# Antibody contacts with a Micromonospora fibronectin type-III domain-containing protein

The site on this Micromonospora fibronectin type-III domain-containing protein posed a mixed chemical problem: its strands and loops displayed several arginines among small polar and hydrophobic residues. A binder had to accommodate positive charges that are costly to remove from water while covering the nonpolar surface between them.

Target sequence: MSLRDNRENIALRWTYPAGASGPVVLAGAPSGRQPNAFETLPAGTTSFLVHGLDRTNDYCFTVAVVWSADTVGRSRQVCTRRR

Starting antibody Fv: VH: EVQLVESGGGLVQPGGSLRLSCAASGFTFKDYYMNWVRQAPGKGLEWVGEIFDEELGGTTHYAESVKGRFTISRDDSKNSLYLQMNSLKTEDTAVYYCAREELIEDSGGDFGYSLDPWGQGTTVTVSS VL: DIVMTQTPLSLSVTPGQPASISCKSSQSLLSSNGKTQLNWVLQKPGQSPQRLIYEVSNRFSGVPDRFSGSGSGTDFTLKISRVEAEDVGVYYCMQVKFPYTFGQGTKLEIK

Structure prediction before any mutation:
């Protein structure tokens, strides 16, 4: 997963793996806090635009792709670098 | 072959308006971010703004020098990018290029960014 | 906005000799993903800009290996090991964090 900090919004982008058919789940939180799922996206989605964050804080995100009821593929965490 | 062709440049008076077009071919236009970049006569390159792909709702961002006066739009059914320029100033005189944002995926699933291709440019002259 | 500063602004080189162009950014170009987001762009006389190098040192397909990029943090260099006549033009460093900004350009000429 990659992150671009556009100041007024944050663009997240990832690769949807070949062979997956499940939804995409985004999790996020302020830096240093445990991330929470905040968005579920249709299968095949590869990007999302996050709005409404405090411009003075850092935030960290992960993306997960649901392969099956028992199998989820997760990205590494990616954080803003505002400080 | 991926191609971008700008049109709509011309001579306009200060305070006037002009609409530039960029016709795209050879790629799935709706899946790419697009950019406008300009070059004043004898000067360097200046980023004007961008528009995101269909998945991100065509969200736009602008350089401070044009914010509030210029509007970028796209029509994915026509493979076309537009730049509406209002309240034109003499300092807006430039060659205007459209450019596709290319994503360069690495083996770790991360992305690099570049502009490729660039169109041939269209000339805008803002003069009394 | 990140200010990109190039030196020299003009460079005159005898064919076969090396050339070196410096680019400095006002802030680190290290992205959230750990990539340094510095590209090089060439504009040949009478042509549109064309890509050369991404992420400091990676040449695009079709770019001769006499072009090399280096640097880290805020200081970057483009080198041409042996300048050829076709290398004439204006070289720009470009940062691709947000918002995108260019250096002033370095005009490369043949003596």
């Amino acid at each position: 997963m990659s992150l671009r900090d556009n100041r007024e919004n944050i663009a997240l982008r990832w690769t949807y793996p070949a062979g997956a058919s499940g939804p995409v789940v985004l999790a996020g939180a302020p830096s240093g806090r445990q991330p929470n799922a905040f968005e579920t996206l249709p299968a095949g989605t590869t990007s999302f635009l996050v709005h409404g964050l405090d411009r003075t804080n850092d935030y960290c995100f992960t993306v997960a792709v649901v392969w099956s009821a028992d199998t989820v593929g997760r990205s590494r965490q990616v954080c803003t670098r505002r400080r | 072959e991926v191609q971008l062709v700008e049109s709509g440049g011309g001579l306009v008076q200060p305070g006037g308006s002009l609409r530039l077009s960029c016709a795209a071919s050879g790629f799935t236009f709706k899946d790419y971010y697009m950019n406008w970049v300009r070059q004043a006569p004898g000067k360097g390159l200046e980023w004007v703004g961008e528009i995101f792909d269909e998945e991100l709702g065509g969200t736009t961002h602008y350089a401070e020098s044009v914010k509030g006066r210029f509007t970028i739009s796209r029509d994915d059914s026509k493979n076309s990018l537009y730049l509406q320029m209002n309240s034109l100033k003499t300092e807006d005189t430039a060659v205007y290029y459209c450019a596709r944002e290319e994503l360069i995926e690495d083996s770790g699933g991360d992305f690099g960014y570049s502009l490729d291709p660039w169109g041939q440019g269209t000339t805008v002259t803002v003069s009394s | 906005d990140i200010v990109m500063t190039q030196t020299p602004l003009s460079l005159s080189v005898t064919p076969g000799q090396p050339a070196s162009i410096s680019c400095k950014s006002s802030q680190s170009l290290l992205s959230s993903n750990g990539k340094t987001q510095l590209n090089w762009v060439l504009q040949k006389p009478g042509q549109s800009p064309q890509r050369l190098i991404y992420e400091v040192s990676n040449r695009f397909s079709g770019v001769p290996d006499r072009f090399s990029g280096s640097g880290s943090g805020t200081d970057f260099t483009l080198k041409i090991s042996r300048v050829e006549a076709e290398d004439v033009g204006v070289y720009y460093c470009m940062q691709v964090k947000f918002p995108y900004t260019f250096g002033q350009g370095t005009k490369l000429e043949i003596k």

All structures and binding effects described here were computed, and none was measured. HC and LC mark the binder's heavy and light chains, and residues without either prefix belong to the target. Numbering is sequential along each chain. Each trial modified the baseline, meaning the best design up to that point.

## Trial 1

The mutations were HC Tyr33Leu, HC Thr59Val, HC Glu105Gln and LC Phe98Gln. The original residues contacted Arg13, Leu49, Thr15 and Asn6, respectively. In predicted binding, the variant greatly underperformed the starting design, which remained the baseline. No reliable bound structure emerged, so contacts could not explain the loss.

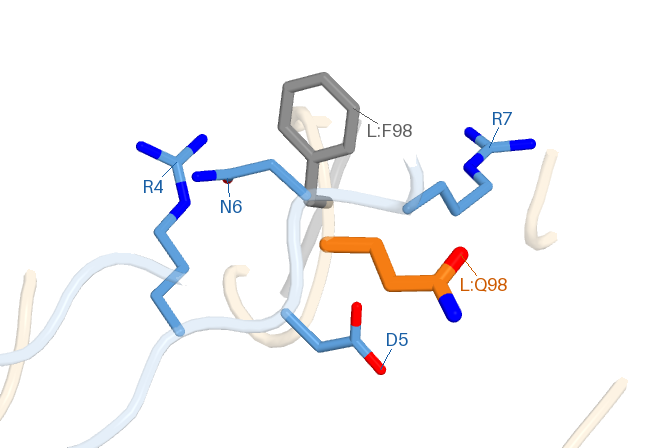
LC Phe98Gln is shown with the old side chain gray, the new one orange, and target Arg4, Asp5, Asn6 and Arg7 blue. Throughout, dashed lines are the polar contacts of just the one model drawn; a bond that most other predictions lack is treated as absent in the text.

## Trial 2

HC Tyr33Trp was combined with LC Leu30Val, LC Val96Thr and LC Lys97Arg. The tyrosine lay against Arg13 and hydrogen-bonded to it, the leucine grazed Arg81, and the others made no lasting contact. The mutations rendered the binder more potent in predicted binding, and all were carried forward.

HC Trp33 gave up the hydrogen bond but spanned Arg4, Ala11 and Arg13, while LC Val30 and LC Arg97 only brushed Arg81. The broad indole plausibly suited the flat arginine groups and the small alanine, although its contribution was not isolated.

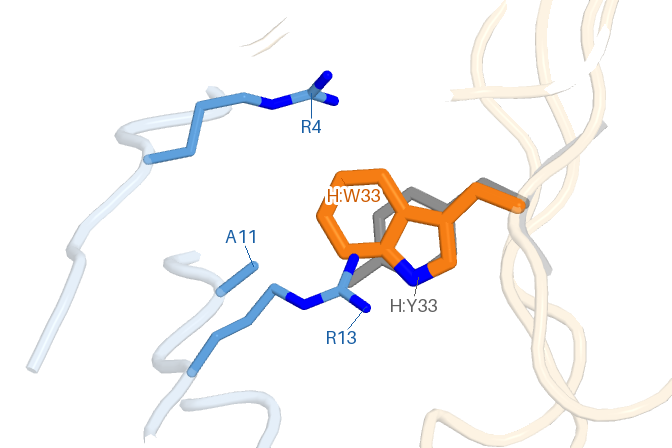
HC Tyr33Trp is shown with target Arg4, Ala11 and Arg13.

## Trial 3

LC Ser31Gln replaced a residue that skimmed Arg81, and LC Gln37Asp one without persistent target contact. With this pair, the binder's modelled hold tightened, and the variant became the baseline.

LC Gln31 only grazed Leu3 and Arg81, and LC Asp37 did not engage the target. Elsewhere, HC Glu101 gained a salt bridge to Arg13, and LC Ser32 shifted its packing from Leu3 to Cys79. The benefit may have been indirect, perhaps helped by added negative charge facing a basic site.

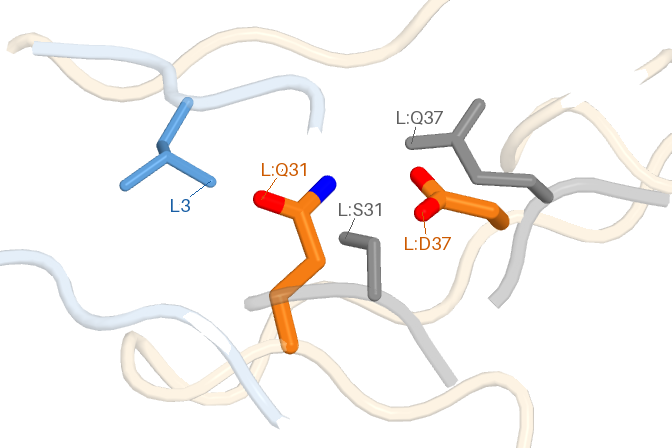
LC Ser31Gln and LC Gln37Asp are shown with target Leu3.

## Trial 4

This trial introduced HC Trp33Tyr, HC Phe111Tyr, HC Ser114Gly and LC Val30Leu. The tryptophan covered Arg4, Ala11 and Arg13, the phenylalanine met Ser2 and Trp14, the serine had no stable partner, and the valine's backbone bonded to Arg81. Together, the mutations severely impaired predicted binding.

HC Tyr111 gained a hydrogen bond to the Trp14 backbone, but HC Tyr33 reached only Arg13 and LC Leu30 lost Arg81. The lost contacts probably outweighed the new ones.

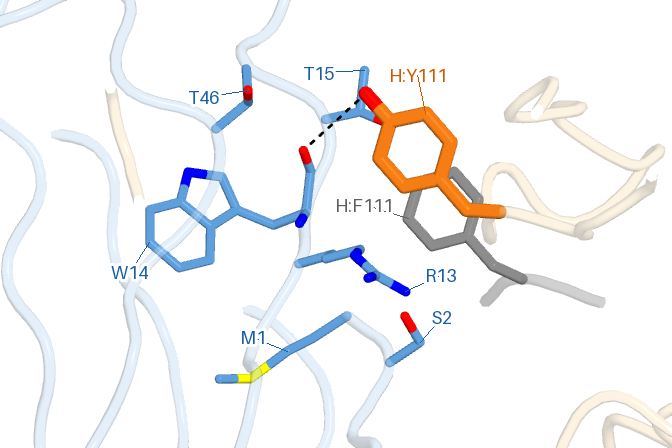
HC Phe111Tyr is shown with target Ser2, Arg13, Trp14 and Thr15.

## Trial 5

HC Trp33Lys, HC Glu50Tyr, HC Glu55His and LC Pro99Val were made together. Besides the indole over Ala11, they replaced, in order, a salt bridge to Arg4, hydrogen bonds to Thr46 and Ser47, and a glancing contact with Arg7. The target was predicted to find this variant a far looser partner. It could not be placed reliably, but removing acids and adding a lysine near arginines was likely unfavorable.

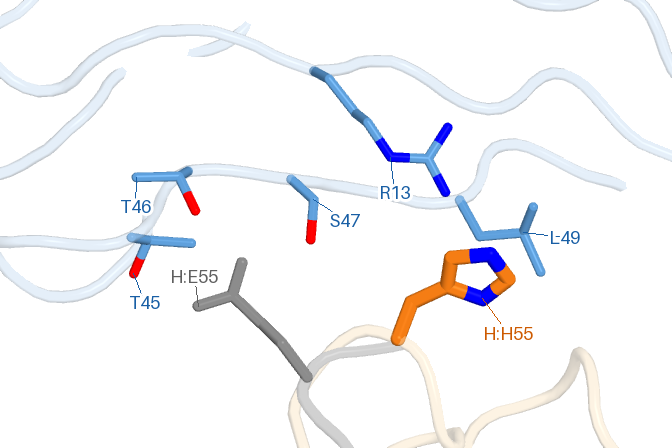
HC Glu55His is shown with target Thr45, Thr46 and Ser47.

## Trial 6

The mutations were HC Glu101Ile, HC Tyr113Trp, LC Gln31Asn and LC Tyr100His. The glutamate paired with Arg13, HC Tyr113 bonded to Ser2, the glutamine brushed Leu3 and Arg81, and LC Tyr100 both bonded to and lay against Arg4. The variant's computed binding fell far short of the baseline's.

None of the new residues made more than marginal contact, and HC Phe111 lost its packing against Ser2 and Trp14. Weaker engagement of both Arg4 and Arg13 was a plausible cause.

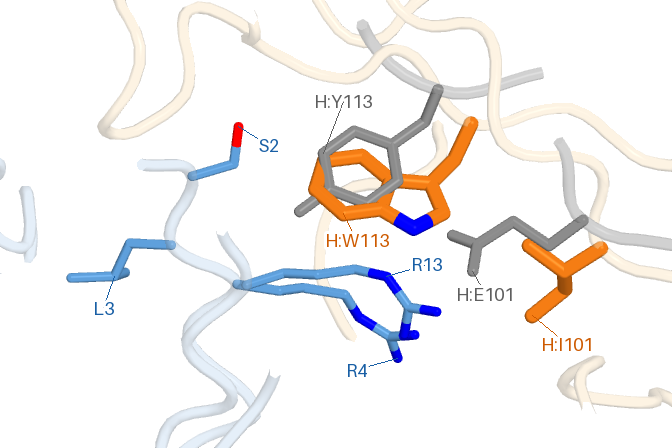
HC Tyr113Trp and HC Glu101Ile are shown with target Ser2, Leu3, Arg4 and Arg13.

## Trial 7

HC Trp33Tyr and HC Leu103Val altered residues resting against Arg13, with the tryptophan also covering Arg4 and Ala11. The pair left the binder much less potent in predicted binding.

Both smaller residues still met Arg13, but HC Tyr33 missed Arg4 and Ala11, and LC Tyr100 lost its hold on Arg4. This again suggested a role for the larger ring, although the valine may have contributed.

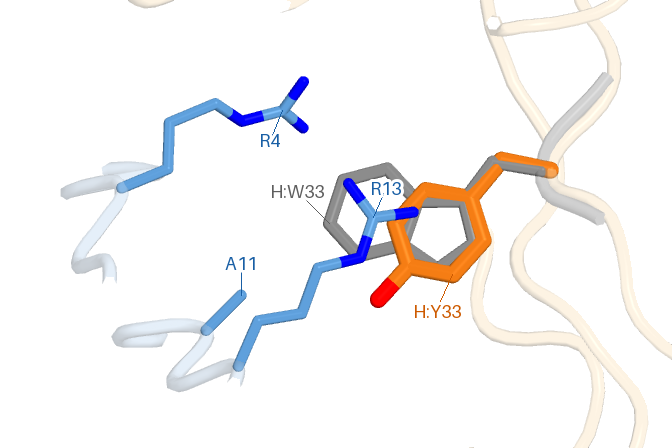
HC Trp33Tyr is shown with target Arg4, Ala11 and Arg13.

## Trial 8

HC Glu50Leu and HC Phe111Arg accompanied LC Ser32Asp and LC Thr96Val. The glutamate paired with Arg4, the phenylalanine met Ser2 and Trp14, the serine bonded to the Cys79 backbone, and the threonine grazed Arg4. With these mutations, the predicted hold loosened sharply. No dependable complex was obtained, so the removed acid and added positive charge remained only possible explanations.

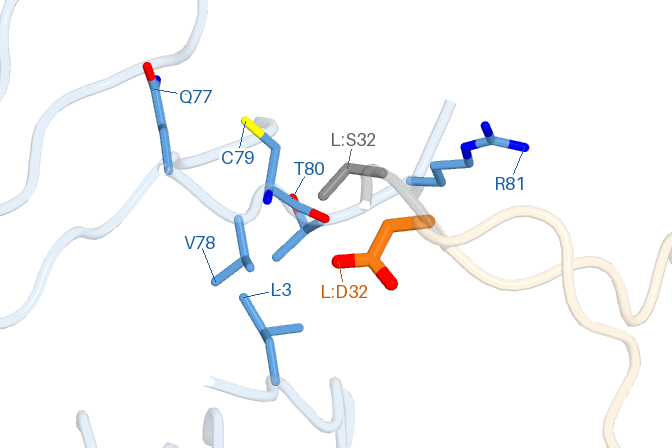
LC Ser32Asp is shown with target Leu3, Val78, Cys79 and Arg81.

## Trial 9

This variant carried HC Trp33Tyr, HC Leu103Glu, HC Phe111Tyr and LC Gln31Ser. The old HC residues collectively covered Ser2, Arg4, Ala11, Arg13 and Trp14, while the glutamine skimmed Leu3 and Arg81. When introduced, the set strongly impaired modelled binding.

HC Glu103 formed a salt bridge with Arg13 and HC Tyr111 bonded to Thr15, but HC Tyr33 again reached only Arg13. The new polar contacts apparently did not compensate for reduced packing.

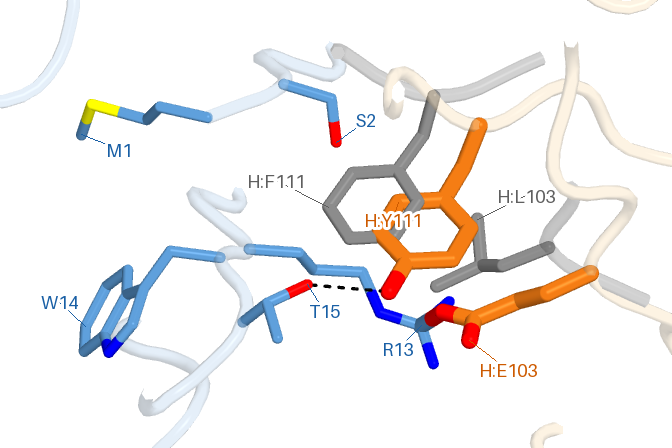
HC Phe111Tyr and HC Leu103Glu are shown with target Ser2, Arg13, Trp14 and Thr15.

## Trial 10

HC Glu50Trp replaced the salt-bridge partner of Arg4, and LC Arg97Tyr a residue lightly touching Arg4 and Arg81. The resulting binder was predicted to be a much looser partner.

HC Trp50 lay against Arg4, while LC Tyr97 met Asp5 and Arg81 and bonded to the latter's backbone. HC Glu101 switched from Arg13 to Arg4, and LC Asp1 lost its salt bridge to Arg7. Aromatic packing seemed a poor substitute for the acid at HC position 50.

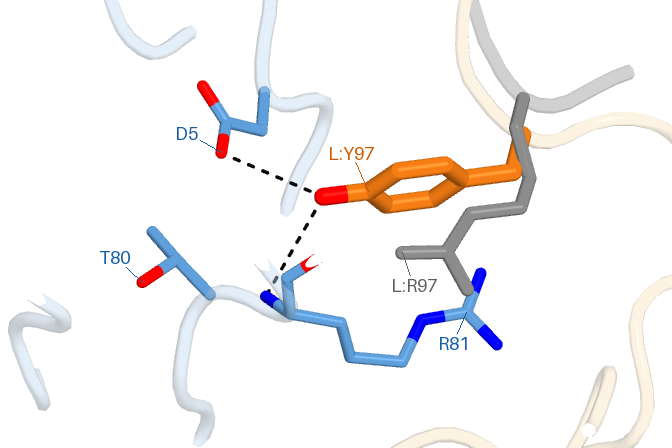
LC Arg97Tyr is shown with target Asp5, Thr80 and Arg81.

## Trial 11

The mutations were HC Gly58Ser, HC Glu101Ile, HC Leu103Glu and LC Arg97Lys. The glycine had no regular partner, the glutamate and leucine engaged Arg13, and the arginine brushed Arg4 and Arg81. Predicted binding underperformed the baseline by a wide margin.

HC Glu103 took over the Arg13 salt bridge, while the other new residues made no sustained contact. HC Trp33 lost its packing against Arg4 and Ala11, as did LC Tyr100 against Arg4, which may have explained the decline.

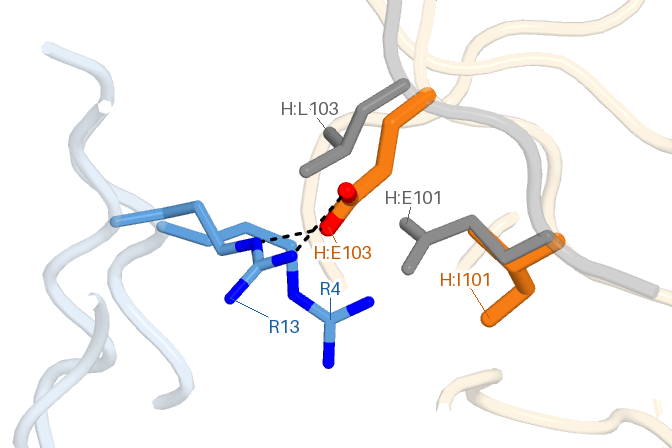
HC Leu103Glu and HC Glu101Ile are shown with target Arg4 and Arg13.

## Trial 12

HC Glu101Ile replaced the acid paired with Arg13, and LC Gln31Asp a residue grazing Leu3 and Arg81. They rendered the binder less potent in computed binding.

LC Asp31 bonded to Arg81 through its own backbone, but HC Ile101 found no partner, and hydrogen bonds to Met1 and Ser2 disappeared elsewhere. Losing the glutamate was a likely cost, consistent with trials 6 and 11.

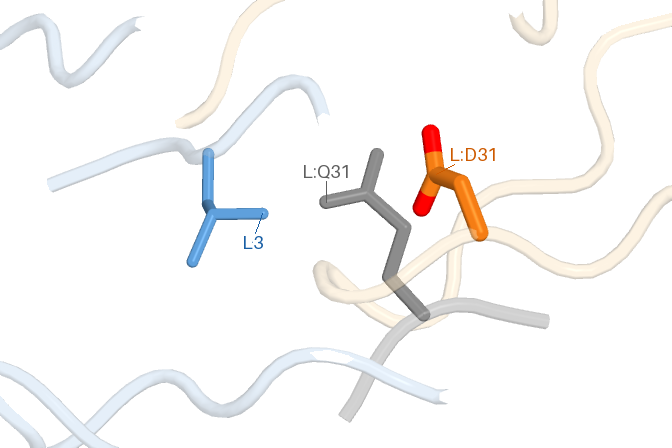
LC Gln31Asp is shown with target Leu3.

## Trial 13

HC Glu55Gln and HC Phe111Tyr were combined with LC Ser28Asp and LC Tyr100Thr. The glutamate bonded to Thr46 and Ser47, the phenylalanine met Ser2 and Trp14, the serine skimmed Arg81, and the tyrosine held Arg4. With this set, the modelled hold loosened greatly.

HC Gln55 preserved the hydrogen bonds, HC Tyr111 bonded to Thr15, and LC Asp28 paired with Arg81. LC Thr100, however, no longer reached Arg4, which was perhaps the main cost.

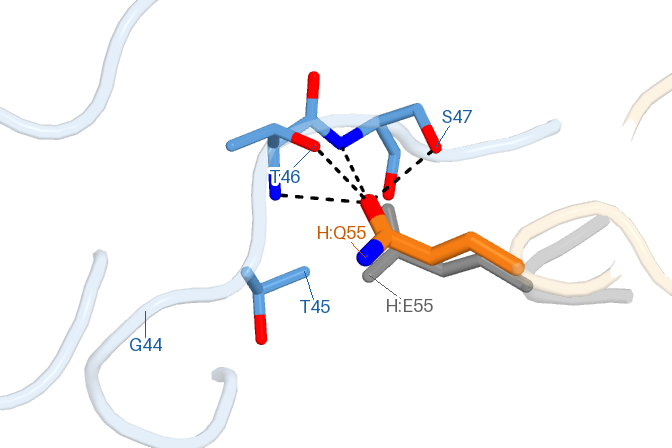
HC Glu55Gln is shown with target Gly44, Thr45, Thr46 and Ser47.

## Trial 14

This trial introduced HC Glu50Asp, HC Phe52Leu, HC Leu103Gln and HC Tyr113Trp. The glutamate paired with Arg4, the phenylalanine covered Ala11 and Leu49, the leucine lay against Arg13, and the tyrosine bonded to Ser2. The mutations improved predicted binding and were all adopted into the baseline.

HC Asp50 kept the salt bridge, and HC Leu52 retained Leu49. HC Gln103 hydrogen-bonded to Arg13, which lost its contacts with HC Trp33 and HC Glu101. HC Trp113 settled against Ser2 and Leu3. That packing may have helped, but its absence in trial 6 suggested a dependence on the surrounding residues.

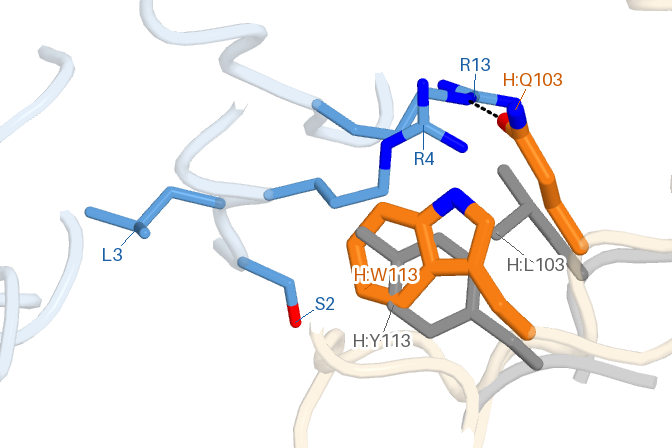
HC Tyr113Trp and HC Leu103Gln are shown with target Ser2, Leu3, Arg4 and Arg13.

## Trial 15

The mutations were HC Trp33Tyr, HC Trp113Ser, LC Ser32Phe and LC Tyr100Asp. HC Trp33 covered Arg4 and Ala11, HC Trp113 met Ser2 and Leu3, the serine bonded to the Cys79 backbone, and the tyrosine held Arg4. The target was expected to find this variant a far looser partner.

HC Tyr33 kept only Arg4, and LC Phe32 met Val78 and Cys79 without the hydrogen bond. HC Ser113 and LC Asp100 made no lasting contact. New salt bridges elsewhere apparently could not replace the lost aromatic surface.

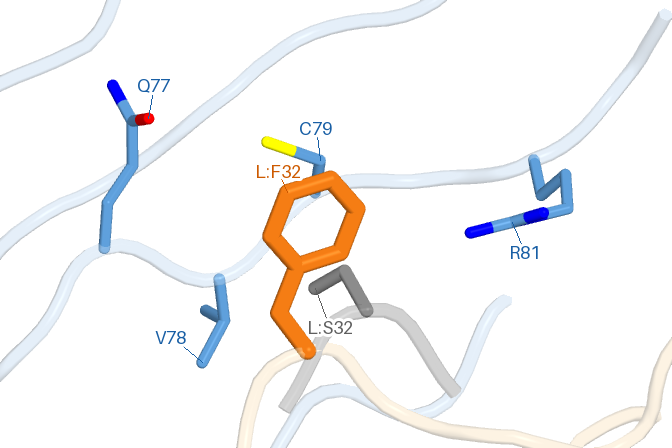
LC Ser32Phe is shown with target Gln77, Val78, Cys79 and Arg81.

## Final design and the preferences of the site

The best design came from trial 14. It combined the mutations of trials 2, 3 and 14 and was predicted to bind far better than the start.

Final sequence: VH: EVQLVESGGGLVQPGGSLRLSCAASGFTFKDYWMNWVRQAPGKGLEWVGDILDEELGGTTHYAESVKGRFTISRDDSKNSLYLQMNSLKTEDTAVYYCAREEQIEDSGGDFGWSLDPWGQGTTVTVSS VL: DIVMTQTPLSLSVTPGQPASISCKSSQSLVQSNGKTDLNWVLQKPGQSPQRLIYEVSNRFSGVPDRFSGSGSGTDFTLKISRVEAEDVGVYYCMQTRFPYTFGQGTKLEIK

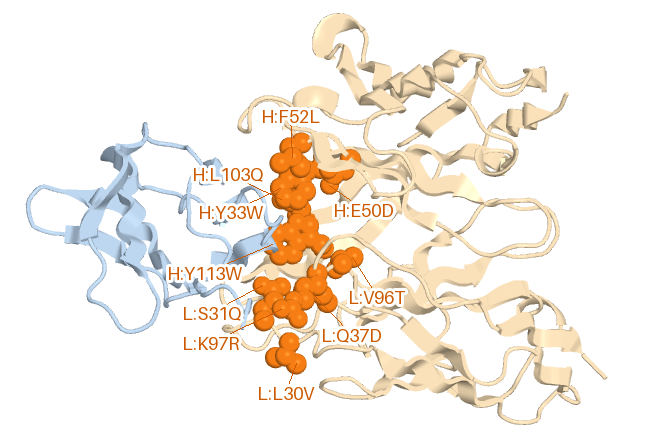
The final complex is shown with the target pale blue, the binder pale orange, and side chains differing from the start as orange spheres.

Because no mutation was tested alone, the preferences at individual positions were inferences. The predictions favored surrounding Arg4 with tryptophan at HC 33, an acid at HC 50 and tyrosine at LC 100. Near Arg13, they favored retaining HC Glu101, even though its salt bridge did not persist, and accepted a neutral hydrogen-bonding glutamine at HC 103.

Around this center, the preferred model placed aromatic HC Phe111 against Arg13 and Trp14, and HC Trp113 against Ser2 and Leu3. Nonpolar HC Leu52 and HC Leu56 covered Leu49, HC Glu55 bonded to Thr46 and Ser47, and the small, polar LC Ser32 bonded to the Cys79 backbone.

The predictions disfavored variants with smaller residues at HC 33 or LC 100, no acid at HC 50 or HC 101, or a replacement for HC Phe111. Extra salt bridges and hydrogen bonds did not rescue predicted binding when the contacts around Arg4 were disrupted.